# Editing a nanobody against a DUF2087 protein

The target was a DUF2087 domain-containing protein from Eubacteriales: MDDREKLQRYLTEDGLLKQYPSKKPLRMLALARIAEHFEMGRKYTEKEVNEIIRGSQTFSDHELIRRELFTYGFLGRLRDGSSYWREKKGVE

The starting binder was a nanobody: EVQLVESGGGLVQAGGSLRLFCAASGFTVSDYLVAWLRQAPGKRREWVALIAESGSTFYADSVKDRFTISRDNAKNTVSLQMNSLKPEDTAIYFCARYSDKEPTLWGQGTQVTVSS

Predicted complex (target, then binder):
Amino acid sequence: MDDREKLQRYLTEDGLLKQYPSKKPLRMLALARIAEHFEMGRKYTEKEVNEIIRGSQTFSDHELIRRELFTYGFLGRLRDGSSYWREKKGVE
Amino acid sequence: EVQLVESGGGLVQAGGSLRLFCAASGFTVSDYLVAWLRQAPGKRREWVALIAESGSTFYADSVKDRFTISRDNAKNTVSLQMNSLKPEDTAIYFCARYSDKEPTLWGQGTQVTVSS
Repeated sequence: MDDREKLQRYLTEDGLLKQYPSKKPLRMLALARIAEHFEMGRKYTEKEVNEIIRGSQTFSDHELIRRELFTYGFLGRLRDGSSYWREKKGVE
Repeated sequence: EVQLVESGGGLVQAGGSLRLFCAASGFTVSDYLVAWLRQAPGKRREWVALIAESGSTFYADSVKDRFTISRDNAKNTVSLQMNSLKPEDTAIYFCARYSDKEPTLWGQGTQVTVSS
């Protein structure tokens, strides 16, 4: 079964992430989907990153998703967290 | 009796402009994250633009520099100015209110049709 088909169970009818998957391949697809809402070349504050994540999901754990986006290389940031940016992450 | 009502849709030629309105009742629009999404025939509903409580705005790449989301707190509305419209912008456009404590509130949608 294709992992993109499995991911559909974690999305609303309208494509918002309603649940964060437990298995890593599905998490990577979910994070990639959310990362598409960030503009390449734009810098974001942590608050702005949280705002975009809040608009990309229906569950209330944007801090987890922000950390996961950074940990898995979808976003970069300064060490003090004052600026974030979207990374050019390959297909995974 | 909390609701969102979209308006301003219609038929327009490619290259034209439309302004959509999202009127909120029963809550203050500036207290919430509000977004415009769209759904084209045969496709899933897609994120278009977002305005945060702070007034920060964010856009999908496909509409960046053509669409502008804004909020009028006196009228309790969020609007979407759409310029340089393309046939691929044809969709039902929805506004949505996001909350971390309540289910997402959706409007009924307004049709935008862009003819070539």

The site combined a helical stretch of the target, carrying E48, E51, I52, R54 and G55, with nearby loops that included D14, L16, E39, R42 and Y44. The nanobody approached it with all three CDRs and part of its framework. Residues are numbered sequentially along each chain, without an antibody numbering scheme, and all edits were to the binder, each trial building on the best design so far. Every structure and outcome here is a computed prediction, and none has been tested experimentally.

## The CDR2 and CDR3 contacts

Trial 1 introduced L50W/F58E in CDR2, and the modelled complex appeared far less stable than the starting one. Binder F58 had rested against target R42, Y44, E48, E51 and I52, while L50 only grazed the helix. The variant could not be placed reliably. A carboxylate beside two target glutamates was probably unwelcome, although the bulky tryptophan could also have been responsible.

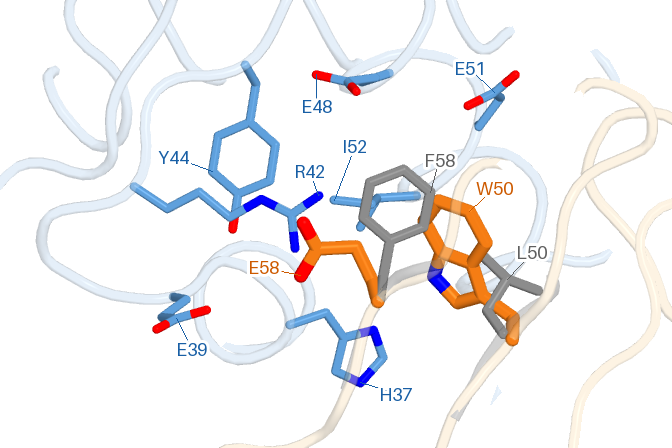
F58E/L50W laid onto the earlier pose near target Y44, E48, E51 and I52, with old side chains gray, new ones orange and target residues blue. Here and below, any dashes link polar atoms that lie close in one sampled model; some don't hold up in repeat predictions, and the text doesn't count them.

Trial 2 combined Y59N/P103Y, and the predicted binding outlook improved greatly. In CDR3, P103 had made no lasting contact, whereas the tyrosine lay against target L16 and G55 and hydrogen-bonded to the G55 backbone, a good use of a ring with a polar tip. In CDR2, Y59 had only brushed target H37, and the asparagine settled against E39. Binder R44 and W47 also gained backbone hydrogen bonds, though S54 lost its bond to target E51. This trial could not divide the credit, and both edits were carried forward.

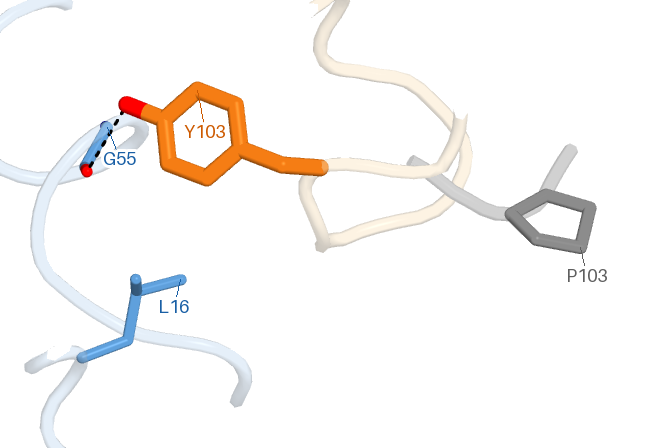
P103Y beside target L16 and G55, with the old binder laid onto the new pose.

Trial 3 made Y98R/Y103T in CDR3, which was predicted to reduce affinity. Binder Y98 had leaned on target R54 and G55 and hydrogen-bonded to the backbones of R54 and Q57. Arginine kept the Q57 bond and reached L16 but gave up the rest, while threonine at 103 had no persistent contact. A new salt bridge from binder D100 to target R54 apparently did not compensate.

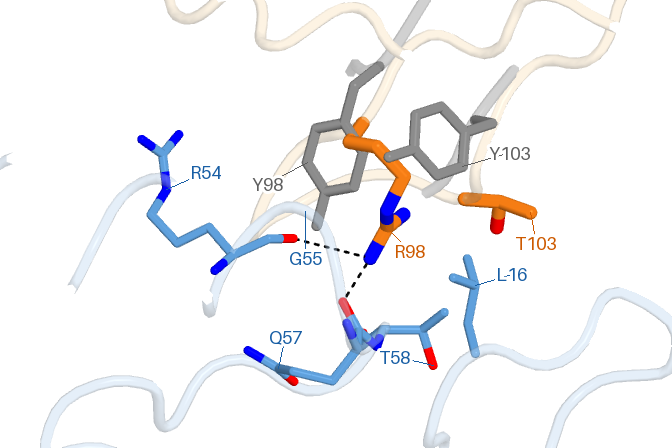
Y98R/Y103T near target L16, R54, G55 and Q57.

Trial 4 carried L50M/E53D/F58R/N59F, all in CDR2, and the complex was computed to be much less stable. No dependable pose emerged. The edits shortened the binder acid that paired with target R54, removed the ring at 58 and put a hydrophobic group where N59 had met target E39. Any of these could have mattered.

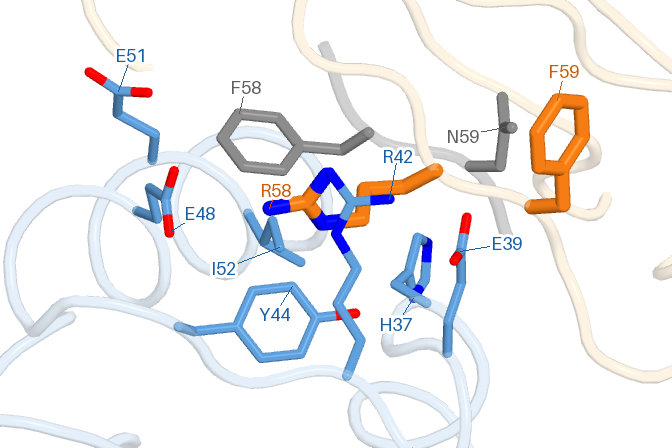
F58R and N59F near target E39, R42, Y44 and I52.

With L33S/S54N/N59G/Y98H in trial 5, the predicted outlook was strongly negative, and the binder's position was uncertain. In CDR1, L33 had lain against target R54, which serine may have been too short to reach. Glycine removed the side chain beside target E39, and histidine was unlikely to reproduce the reach of Y98. The individual effects could not be separated.

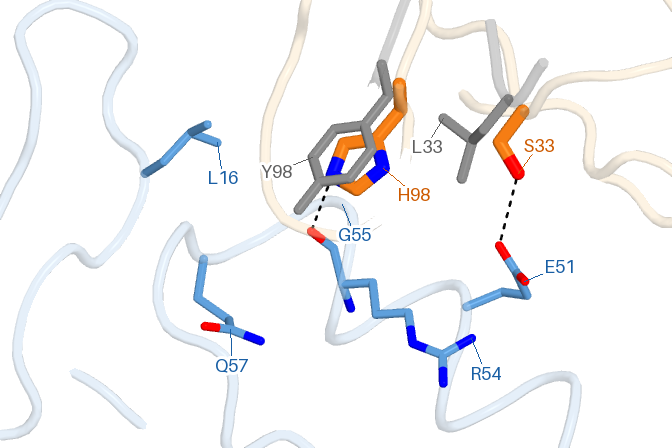
Y98H and L33S near target E51, R54, G55 and Q57.

Trial 6, L33Q/S54T/Y98L/K101I, was predicted to weaken binding sharply. Binder K101 in CDR3 had rested against target T58 and S60, polar residues that plausibly suited a flexible lysine better than a branched hydrocarbon. Both L33 and Y98, which lay against target R54, changed too. Without a trustworthy pose, the cause remained open.

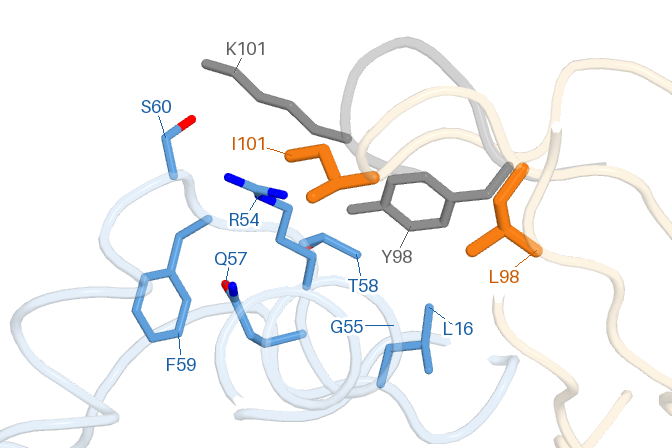
K101I and Y98L near target R54, G55, T58 and S60.

## Around the target helix

Trial 7 made L33F alone, and the modelled complex appeared far less stable. The phenylalanine kept the leucine's contact with target R54 and added one with E51, while binder W47 changed how it hydrogen-bonded to target H37. These contacts did not explain so large a loss. Perhaps the rigid ring fitted less comfortably against the helix.

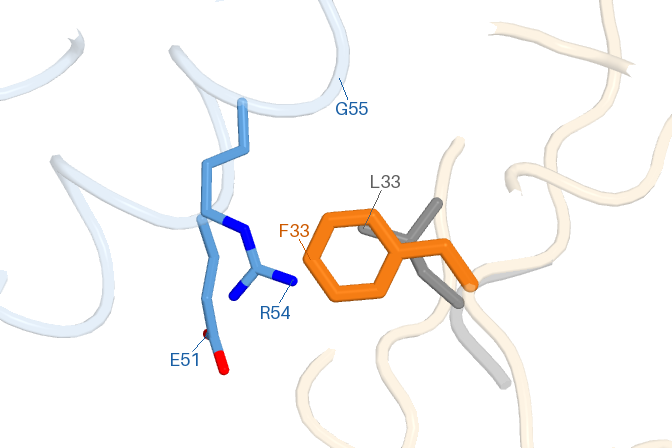
L33F beside target E51, R54 and G55.

For F58R alone, in trial 8, the binding forecast was much poorer, and no convincing pose was found. Arginine might have seemed a natural partner for target E48 and E51, but the phenylalanine had also touched Y44 and I52. With glutamate in trial 1 and arginine here, the likely reading was that this patch needed a hydrophobic ring more than either charge.

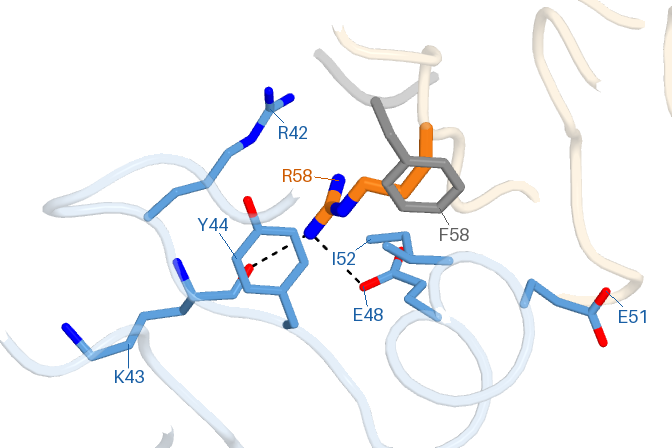
F58R among target R42, Y44, E48, E51 and I52.

Trial 9 combined L33Y/L50I/Y98D/K101H, with a large predicted fall in affinity. The complex was too uncertain to yield contacts. It again had a ring at binder position 33, and a short aspartate replaced the tyrosine that had covered target R54 and G55. Either was a plausible cause, but the edits at 50 and 101 could not be excluded.

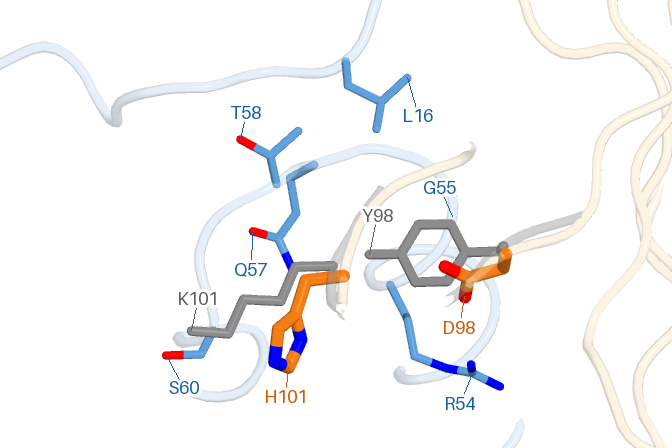
K101H and Y98D laid onto the earlier pose near target R54, G55, T58 and S60.

Carrying only Y103N in trial 10, the complex was modelled as less stable. Asparagine kept neither the tyrosine's contact with target L16 and G55 nor its backbone hydrogen bond. Binder R44 also left target Q8, L11 and T12 for R33 and E36. This isolated the value of Y103 and suggested that a small polar group could not span the gap.

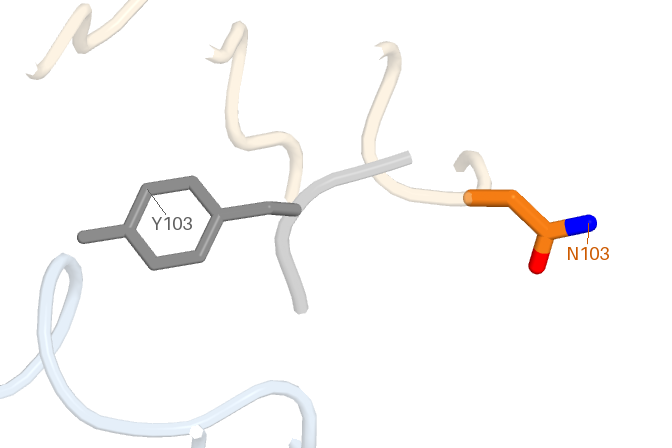
Y103N with the old binder laid onto the new pose, with no target residue close enough to be drawn.

Trial 11 paired L33W/N59Y, and the computed outlook worsened greatly. Larger aromatics replaced the leucine against target R54 and the asparagine against target E39, and the binder could not be positioned with confidence. Crowding at 33 would agree with trial 7, though the tyrosine might have contributed.

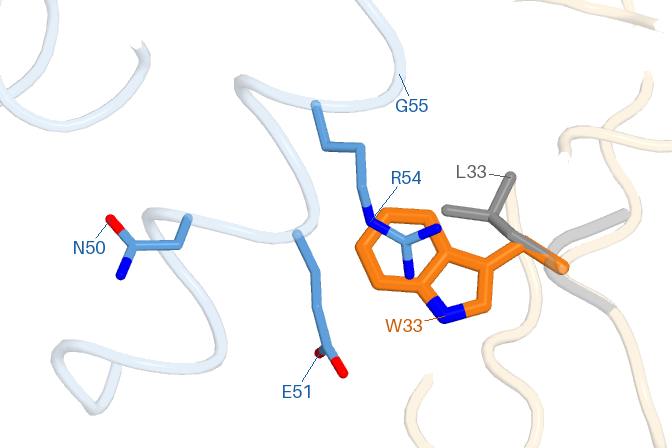
L33W laid onto the earlier pose near target N50, E51, R54 and G55.

## The CDR2 rim and neighbouring loops

Trial 12 made S56N in CDR2, which was predicted to enhance affinity. The serine had scarcely reached target E48 and E51. The slightly longer asparagine lay against E48 and hydrogen-bonded to E51, its amide being a good donor for a carboxylate. Binder S54 regained its own bond to E51, and R44 made further contact with target T12 and E13. The edit was kept.

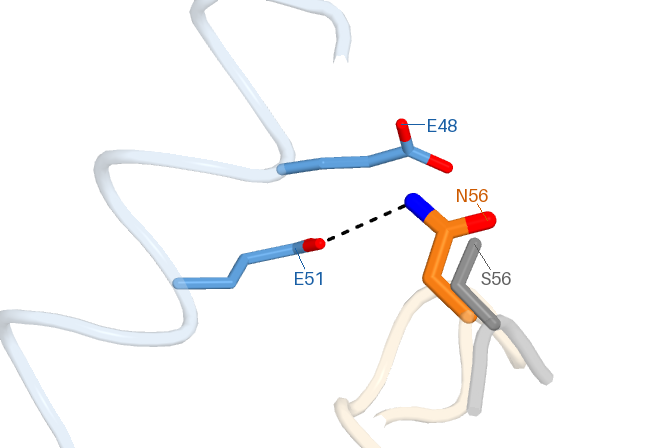
S56N beside target E48 and E51.

With L33F/F58T/Y98L/E102R in trial 13, the modelled complex appeared far less stable than the best design so far, and its pose was unresolved. L33F had already been costly alone, and threonine could hardly have covered the patch around target Y44 and I52 as F58 did. Little could be inferred about Y98L or the charge reversal at 102, which had only skimmed target L16 and T58.

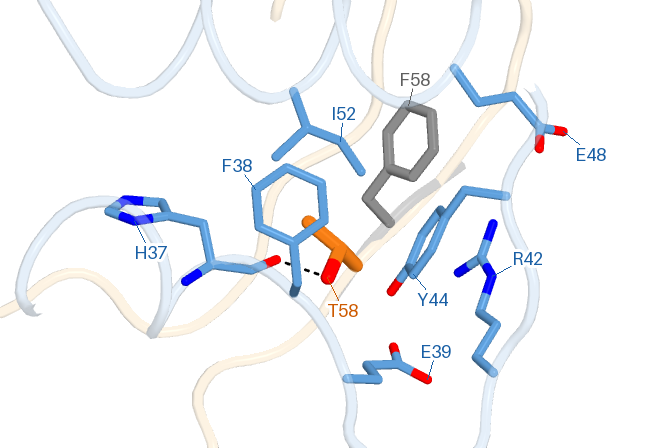
F58T near target R42, Y44, E48 and I52.

Trial 14 restored the original tyrosine with N59Y, and the predicted outlook fell steeply. The asparagine had only lightly touched target H37 and E39 in this design, and the tyrosine made firmer contact with E39. CDR3 gained contacts too, but binder L33 lost target R54, and R44 lost T12 and E13. The larger residue may have shifted the whole binder unfavorably, since the local contacts did not account for the result.

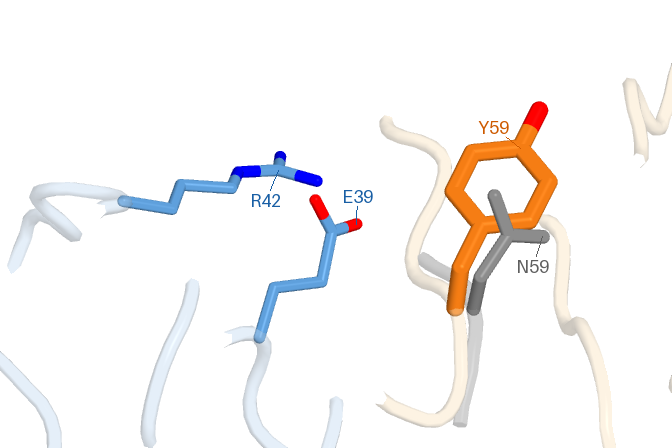
N59Y beside target E39 and R42.

Trial 15 brought V34I/T57Q/Y98M/D100N, together predicted to strengthen binding. Binder positions 34 in CDR1 and 100 in CDR3 had no stable target contact before or after. Binder Q57 kept the threonine's backbone hydrogen bond to target R42. M98 still lay against target R54 and G55, without the tyrosine's hydrogen bonds, and framework E46 gained a salt bridge to target R33. The gain could not be assigned to one edit, and all four were carried forward.

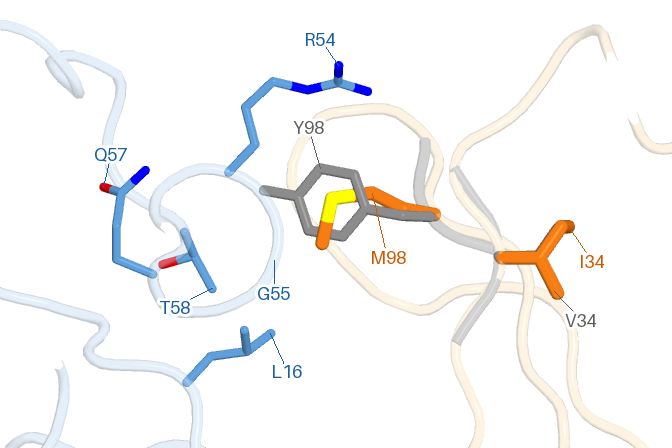
Y98M and V34I, shown with target L16, R54, G55 and Q57.

Carrying S54N/N59M in trial 16, the complex was computed to be much less stable. Binder N54 preserved the serine's hydrogen bond to target E51, and M59 traded the asparagine's contact with E39 for a backbone hydrogen bond. Further away, binder R44 reached target Q8 but lost E13 and G15, and the E46 salt bridge disappeared. A shift in seating was plausible, with neither edit singled out.

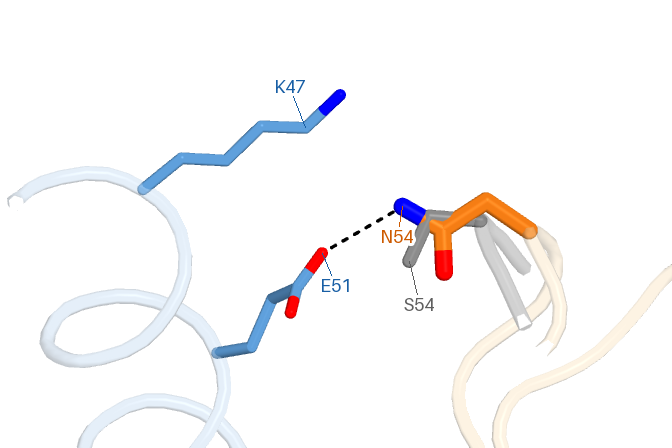
S54N beside target K47 and E51.

For N56R in trial 17, the predicted outlook was strongly negative. Arginine stayed against target E48 and formed a salt bridge with E51, replacing the asparagine's hydrogen bond and close fit against that residue. The contacts alone did not explain the size of the loss. A compact amide may simply have suited this spot better than a long, flexible cation.

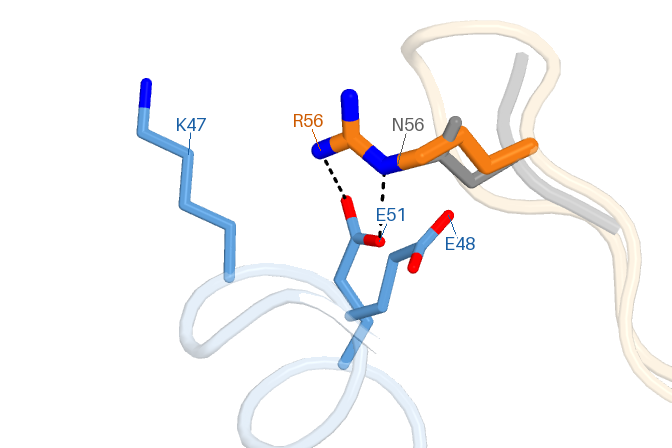
N56R beside target K47, E48 and E51.

Trial 18 returned four positions to their starting residues with N56S/Q57T/N59Y/Y103P, and was predicted to reduce affinity greatly. No reliable pose remained. The variant lacked the amide beside target E48 and E51, the asparagine beside E39 and the ring against L16, so the result agreed with the earlier single edits.

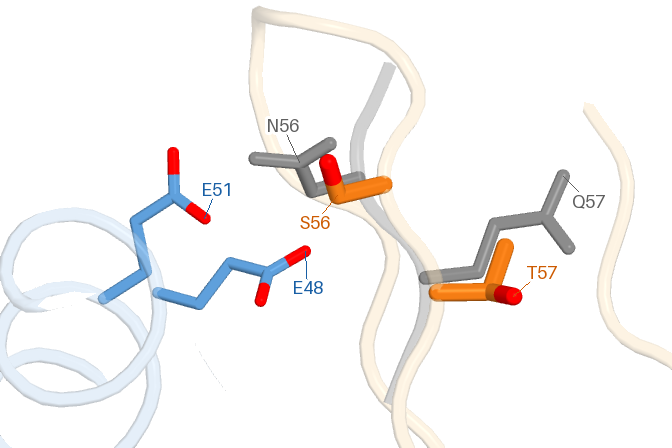
N56S and Q57T near target E48 and E51.

With E53N/N59Y in trial 19, the modelled complex appeared far less stable and could not be placed convincingly. Neutral asparagine could not make the salt bridge from binder position 53 to target R54. However, N59Y had been very costly alone, so the importance of that bridge remained unsettled.

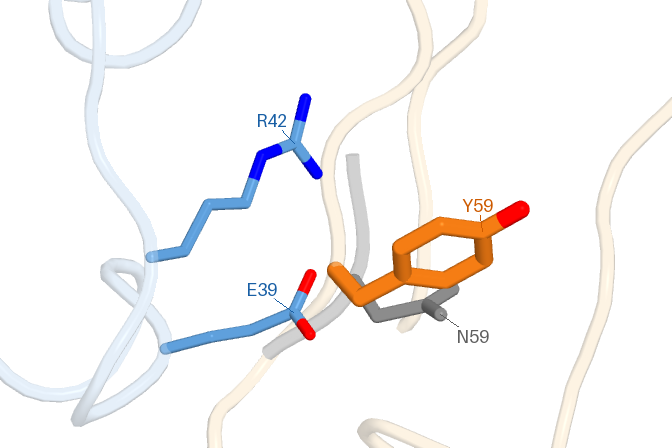
N59Y laid onto the earlier pose near target E39 and R42.

## The assembled interface

The best design overall came from trial 15 and carried V34I/S56N/T57Q/Y59N/Y98M/D100N/P103Y. It was predicted to bind far better than the starting nanobody, with a confidently modelled interface.

Its sequence was: EVQLVESGGGLVQAGGSLRLFCAASGFTVSDYLIAWLRQAPGKRREWVALIAESGNQFNADSVKDRFTISRDNAKNTVSLQMNSLKPEDTAIYFCARMSNKEYTLWGQGTQVTVSS

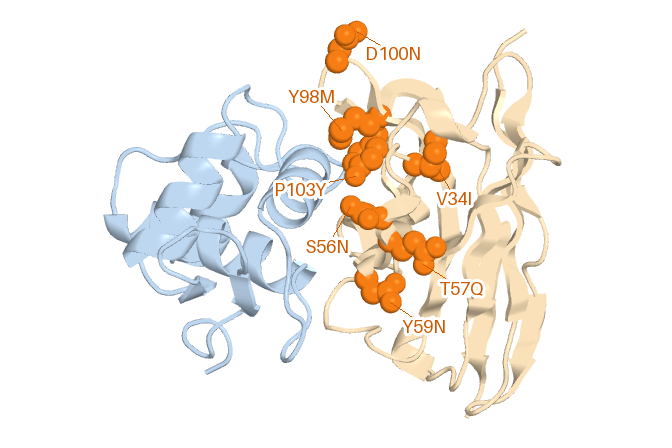
The whole final complex, with the target pale blue, the binder pale orange and side chains that differ from the start as orange spheres.

The predictions favored a hydrophobic ring at binder position 58, against target Y44, I52 and the surrounding charged side chains, and a tyrosine at 103, reaching target L16 and the G55 backbone. They favored asparagine at 56, as a donor to target E51, and at 59, beside target E39. Leucine was preferred at 33, against target R54. Tyrosine and methionine both covered target R54 and G55 from position 98, so its hydrogen bonds appeared dispensable.

Binder E53 paired with target R54, K101 lay along target T58 and S60, and framework R44, R45, E46, W47 and D61 supplied much of the remaining interface, although none was tested alone. The predictions argued against aromatics at 33 and 59, arginine at 56 or 58, and small residues at 103. On this acidic stretch of the target, they favored side chains of the appropriate size and shape over added positive charge.